# Designing a minibinder for a Lachnospiraceae acyl carrier-related protein

The target is the peptide maturation system acyl carrier-related protein from Lachnospiraceae.

Target sequence: MVEELKPMLENISGKKLDELCDDECLFSRKYAMNARDIVYFLVEIEERYGVVFDKEKINNPDFFTLKNISNELLAKRELKNC

Starting binder sequence: LNEFETFLILYNKYLQISREVRAAFAAAGPGGLSPAELERRINATRRRKLDKALDVLEKEVAAINAANQ

Predicted complex (target, then binder):
């Protein structure tokens, strides 16, 4: 799932993310991800995949890695399909 | 405000906009639109309102951060 999400984030942020590890926090100073871009990223995911992220996870800054977002999206897609 | 805190403010505004837009479309009814067409109209309206709201909120957050310096 991360391979689908990384291009989406690159398109929204306008940044090259080739070296972004899937367990690296998007709010880290290395990438300086803009809060607005992260909002658009989540909105795009919700619209493309038809999912809604849990408030508990959104309220935790540690959630914001491609790995954690991908895992949550996969979990929500499984429930939706079932 | 750090960037995560700013994100929470902006995303909560998006959630508010989404509820308002969906409520407005529910009240108006589908008006002959297919479900797919209705979804596209809802999404377009949410994006337009979100863009404007985020422009305003980012200015407010920047003012708050400047005041805290």
């Amino acid at each position: 799932m991360v391979e689908e999400l990384k291009p989406m984030l690159e398109n929204i942020s306008g940044k090259k993310l080739d070296e972004l590890c899937d367990d690296e926090c998007l709010f880290s100073r290395k990438y300086a991800m803009n809060a607005r871009d992260i909002v658009y990223f989540l909105v795009e995911i919700e619209e493309r995949y038809g999912v809604v992220f849990d408030k508990e996870k959104i309220n935790n800054p540690d959630f914001f890695t491609l790995k954690n977002i991908s895992n949550e999206l996969l979990a929500k897609r499984e429930l939706k399909n079932c | 405000l750090n960037e995560f805190e700013t994100f929470l403010i902006l995303y909560n505004k998006y959630l508010q906009i989404s509820r308002e837009v969906r409520a407005a479309f529910a009240a108006a009814g589908p008006g002959g639109l297919s479900p797919a067409e209705l979804e596209r109209r809802i999404n377009a309206t949410r994006r337009r309102k979100l863009d404007k709201a985020l422009d305003v909120l980012e200015k407010e957050v920047a003012a708050i951060n400047a005041a805290n310096q």

All structures and binding effects here are computed predictions that would need confirming by experiment.

## Binder position 7 and the target's hydrophobic patch

Are F7P and N43F together expected to raise or lower affinity relative to the starting design, our first template?

They are expected to lower it sharply. In binder helix 1, F7 nestles among target F27, A35, I38, V39, L42, I58 and F64, while N43 in helix 2 touches target E47. The variant has no reliable modelled placement. Proline probably both empties the hydrophobic patch and disrupts the helix.

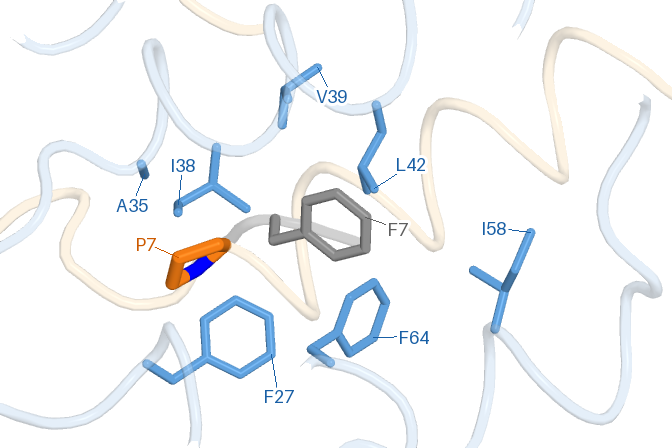
F7P beside target F27, V39, I58 and F64, with the old side chain gray, the new one orange and target residues blue. In every panel, a dashed line is a polar contact in that particular model; the discussion ignores those that don't recur across predictions.

Do F4L, F7R and D55L damage binding?

Yes, predicted binding suffers badly. The template's F4 rests against target F27, N59, N60, P61 and F64, and its D55 forms a salt bridge with target R36. No convincing complex emerges for the variant. Burying arginine's charge at position 7 is a plausible cause, though the other changes may contribute.

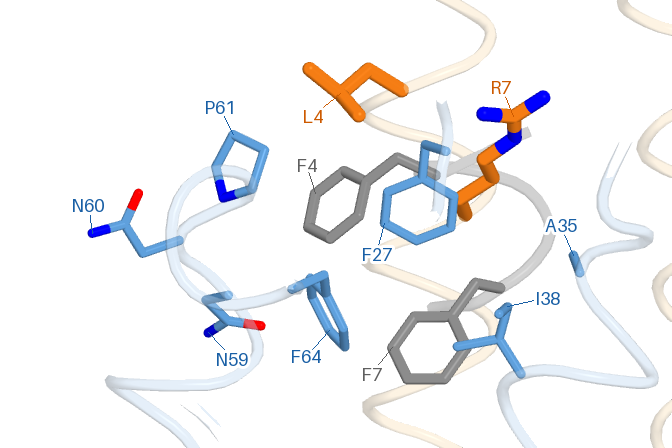
F7R and F4L near target F27, I38, P61 and F64.

True or false: with F4V, F7I and R46Y, the binder no longer binds as well as the template?

True, it is predicted to bind far less well. Binder R46 can no longer supply its salt bridge to target E47, and the variant's placement is uncertain. Valine and isoleucine remain hydrophobic, but may be too small to replace two aromatic rings.

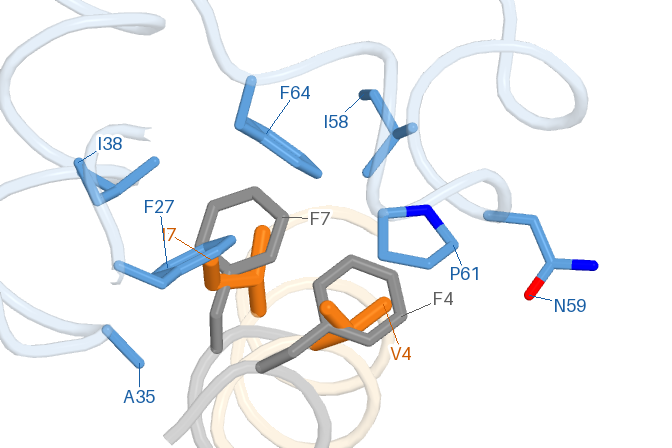
F7I and F4V near target F27, I58, P61 and F64.

Should I prioritize F7N with E58P when choosing binders to make?

No, predicted binding falls steeply, so the starting design remains the template. Its E58 lies against target R36 and pairs with its charge. The new contacts cannot be modelled reliably, but asparagine likely suits the oily patch poorly, and proline may distort helix 2.

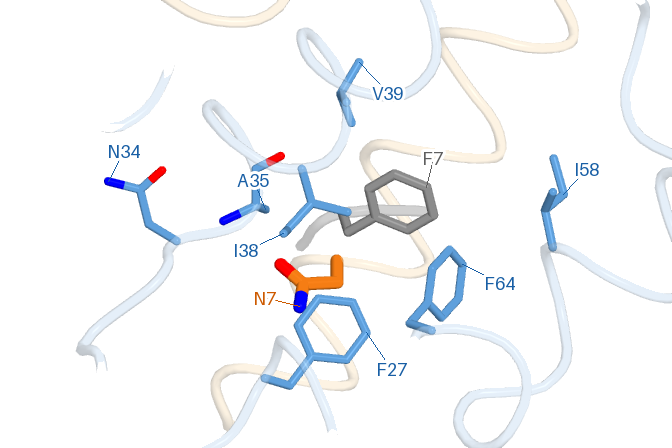
F7N among target F27, A35, I38, V39 and F64.

## Along helix 1 and across to helix 2

Could you help me understand how E3R and Y14K affect recognition of the target?

Predicted recognition looks essentially the same, and the template stays. Binder E3 hydrogen-bonds to the backbone of target A35, whereas R3 reaches that of target F27, S28 and M33. Binder K14 still touches target V43 and replaces tyrosine's hydrogen bond to target E46 with a salt bridge. These gains may be offset as binder F7 loses target A35 and binder Y11 loses target V39.

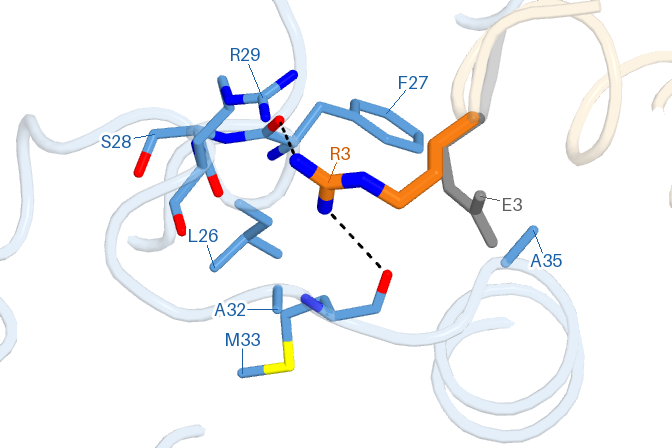
E3R beside target F27, S28, A32, M33 and A35.

Is the variant with L8M and L50V an improvement over the template?

No, its predicted binding is on par, and it is set aside. Binder position 8 shifts from target I58 to N59, the shorter V50 only grazes target Y40, and binder F7 loses target I58. The interface seems to tolerate this loosening.

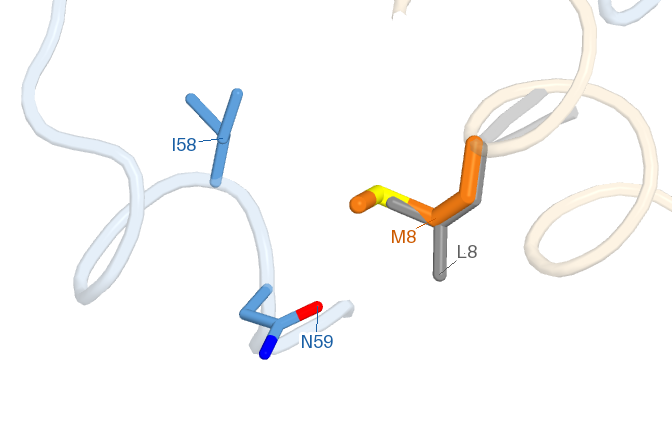
L8M beside target I58 and N59.

Are L10F, Y11W and S18K expected to enhance or reduce affinity?

They are expected to enhance it, and this variant becomes the template. Binder F10 keeps leucine's contacts with target A35 and R36 and adds V39. Binder W11 retains target L42 and I58, loses V39 here, and lies against E46 instead of hydrogen-bonding to it. Binder K18 forms a salt bridge with that glutamate, where serine had no lasting contact.

Larger aromatic surfaces and the new charge pair plausibly outweigh a lost bridge between binder R46 and target E47, though no single change can be credited.

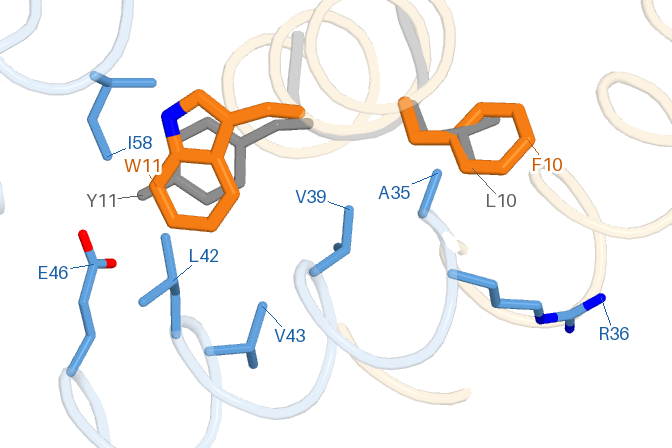
Y11W and L10F near target R36, V39, L42, E46 and I58.

## Around target R36, Y40 and the acidic patch

Do F10G, R47D and E58Y harm binding?

Yes, modelled binding suffers. Glycine removes the binder's ring at position 10 and hardly reaches target V39. Binder R47 touches target V43 and bridges to E44 and E47, while D47 makes no lasting contact, perhaps because like charges repel. Binder Y58 trades a salt bridge with target R36 for hydrogen bonds to the backbone of target A35 and R36.

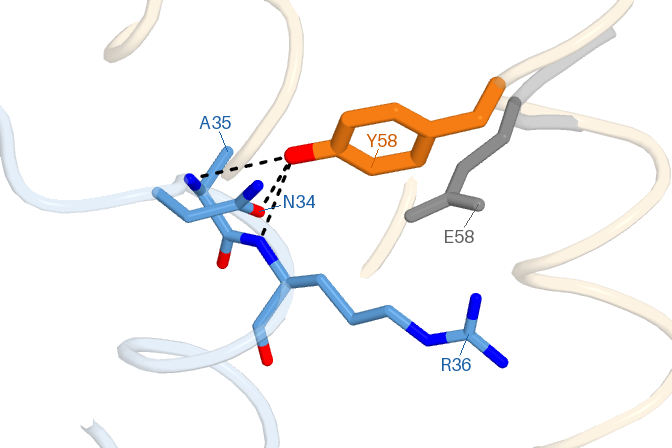
E58Y beside target N34, A35 and R36.

Is it true that Y14H, R47K and D51Y leave the binder weaker than the template?

Yes, it is predicted to bind less well. Binder H14 preserves tyrosine's contacts, but K47 keeps only the bridge to target E47. Binder Y51 leans on target Y40 without aspartate's hydrogen bonds to target Y40 and R36, and binder L50 loses that tyrosine. A thinner polar network may explain the decline.

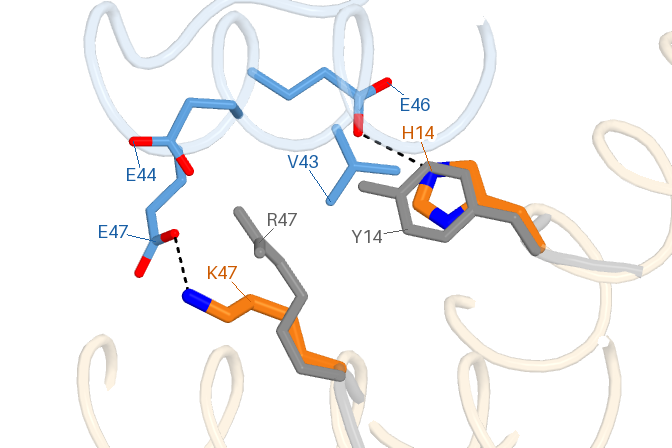
R47K and Y14H near target V43, E44, E46 and E47.

Does a variant with E3M and D51E deserve priority?

Not particularly: predicted binding is about the same, and the template stays. Binder M3 gives up the hydrogen bond to target A35 but adds contact with target M33. Binder E51 keeps aspartate's hydrogen bonds and gains a salt bridge to target R36, while binder F7 loses target A35. The trades appear to balance.

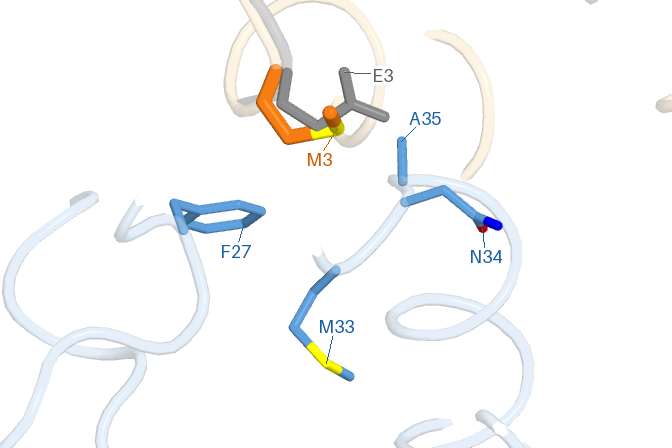
E3M beside target F27, M33, N34 and A35.

## The rim and its charged neighbours

What do L8I and A66K do to recognition of the target?

Predicted recognition improves, and both changes enter the template. Binder I8 touches target I58 just as leucine does, and position 66 has no lasting target contact before or after. The contacts do not explain the gain.

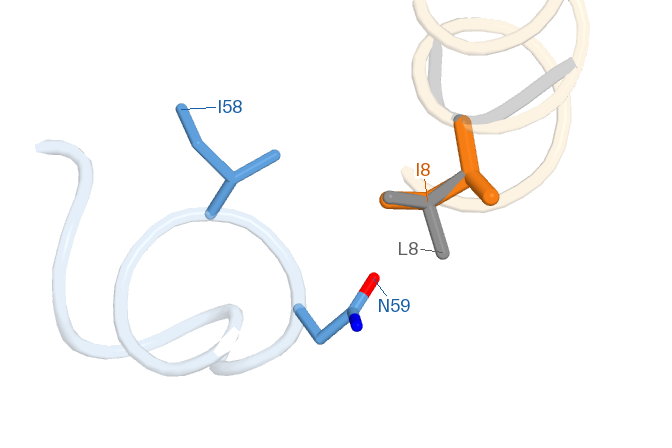
L8I beside target I58 and N59.

Does the variant with L15E and K18R improve on the template?

No, it is a step backward in predicted binding. Binder L15 only brushes target K55, whereas E15 forms a salt bridge with it, and binder N12 adds a hydrogen bond there. Binder R18 keeps the bridge to target E46. These favorable-looking contacts leave the decline unexplained.

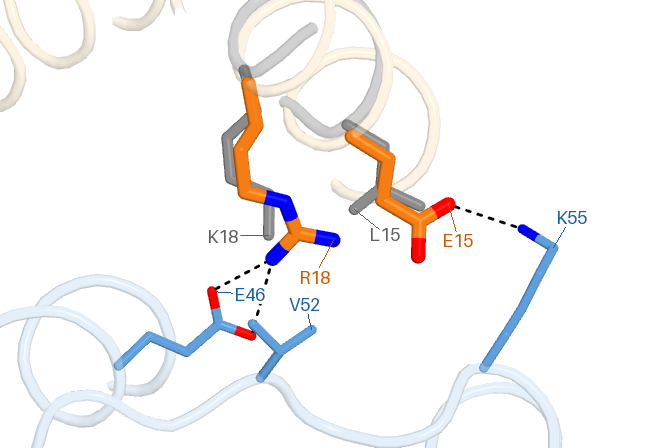
K18R and L15E near target E46, V52 and K55.

Should R41L with R47K be expected to strengthen or weaken affinity?

The pair is expected to weaken it. Binder position 41 makes no lasting target contact either way, but K47 loses arginine's hold on target V43, E44 and E47. Arginine's broad charged tip may span the two glutamates better than lysine can, although an indirect effect of R41L remains possible.

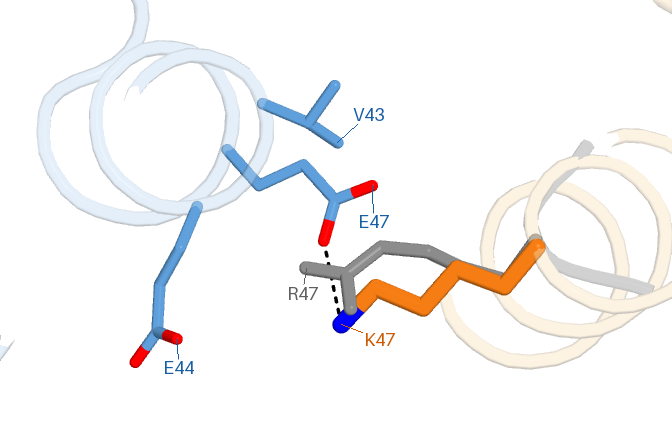
R47K beside target V43, E44 and E47.

## The start of helix 1 and positions beyond the contact face

Is binding damaged by F4V, F7I and L50M?

Yes, computed binding suffers greatly. Binder V4 retains only target F27 and P61, and I7 no longer reaches target L42 or I58. Binder M50 merely skims target V39 and Y40, where leucine rests against Y40. Binder E3 and I8 also lose contacts, suggesting that the smaller side chains unsettle helix 1.

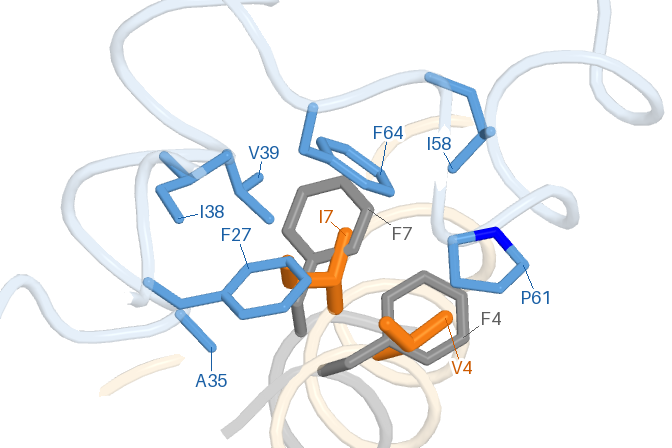
F7I and F4V among target F27, I38, V39, I58 and P61.

True or false: E3W, F4V and F10D make the binder fall short of the template?

True, it is predicted to bind much less well. In the template, these positions cover target F27, N34 to R36 and neighbouring residues, while the variant has no dependable bound arrangement. Losing two phenylalanines and putting a charge near target V39 may be responsible, and tryptophan could add crowding.

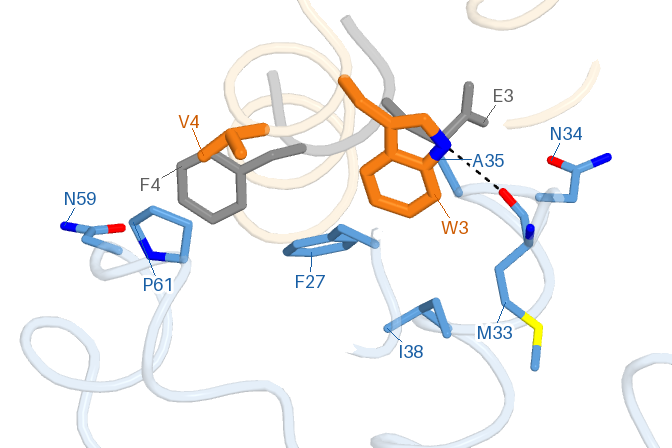
E3W and F4V near target F27, N34, A35 and P61.

Should I put R19S with A36K ahead of the template for making?

There is no particular reason to, since predicted binding is essentially unchanged. Neither binder position holds a target contact before or after. Binder Y14 settles against target E46 and binder R46 regains its bridge to target E47, without evident benefit.

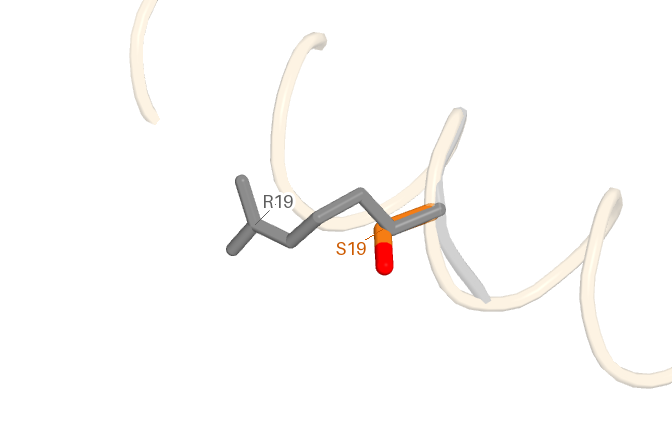
R19S, with no target residue close enough to be drawn.

## What the target wants from a binder

The best design carries L8I, L10F, Y11W, S18K and A66K. It is predicted to bind far better than the start, with a confidently modelled interface.

Final sequence: LNEFETFIIFWNKYLQIKREVRAAFAAAGPGGLSPAELERRINATRRRKLDKALDVLEKEVAAINKANQ

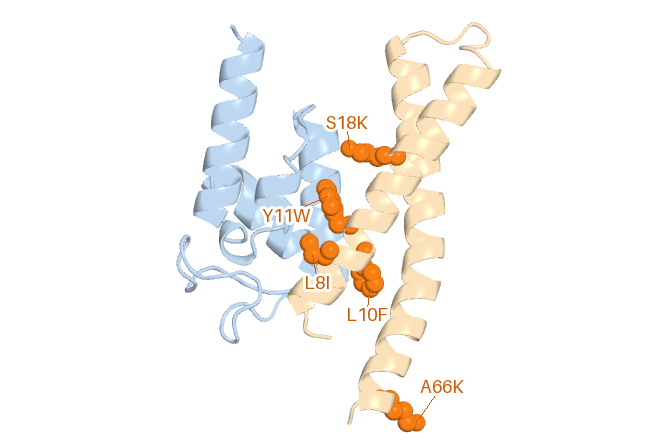
The final complex, with the target pale blue, the binder pale orange and side chains that differ from the start as orange spheres.

The predictions favor an aromatic face on binder helix 1: F4 and F7 against the patch around target F27 and F64, then F10 and W11, which both touch target V39 in the final model. Beside them, binder I8 meets target I58, while binder Y14 and K18 offer target E46 a hydrogen bond and a positive charge.

On helix 2, they favor R47 opposite target E44 and E47, hydrophobic L50 and L54 against target Y40, and acidic residues at binder positions 51, 55 and 58 around target Y40 and R36. Binder position 3 appears more tolerant, accepting arginine or methionine.

They argue against smaller or polar replacements for the phenylalanines, proline within the helices, and lysine or aspartate at binder position 47. An extra salt bridge does not guarantee better predicted binding. Because every variant combines changes, these single-position preferences remain inferences.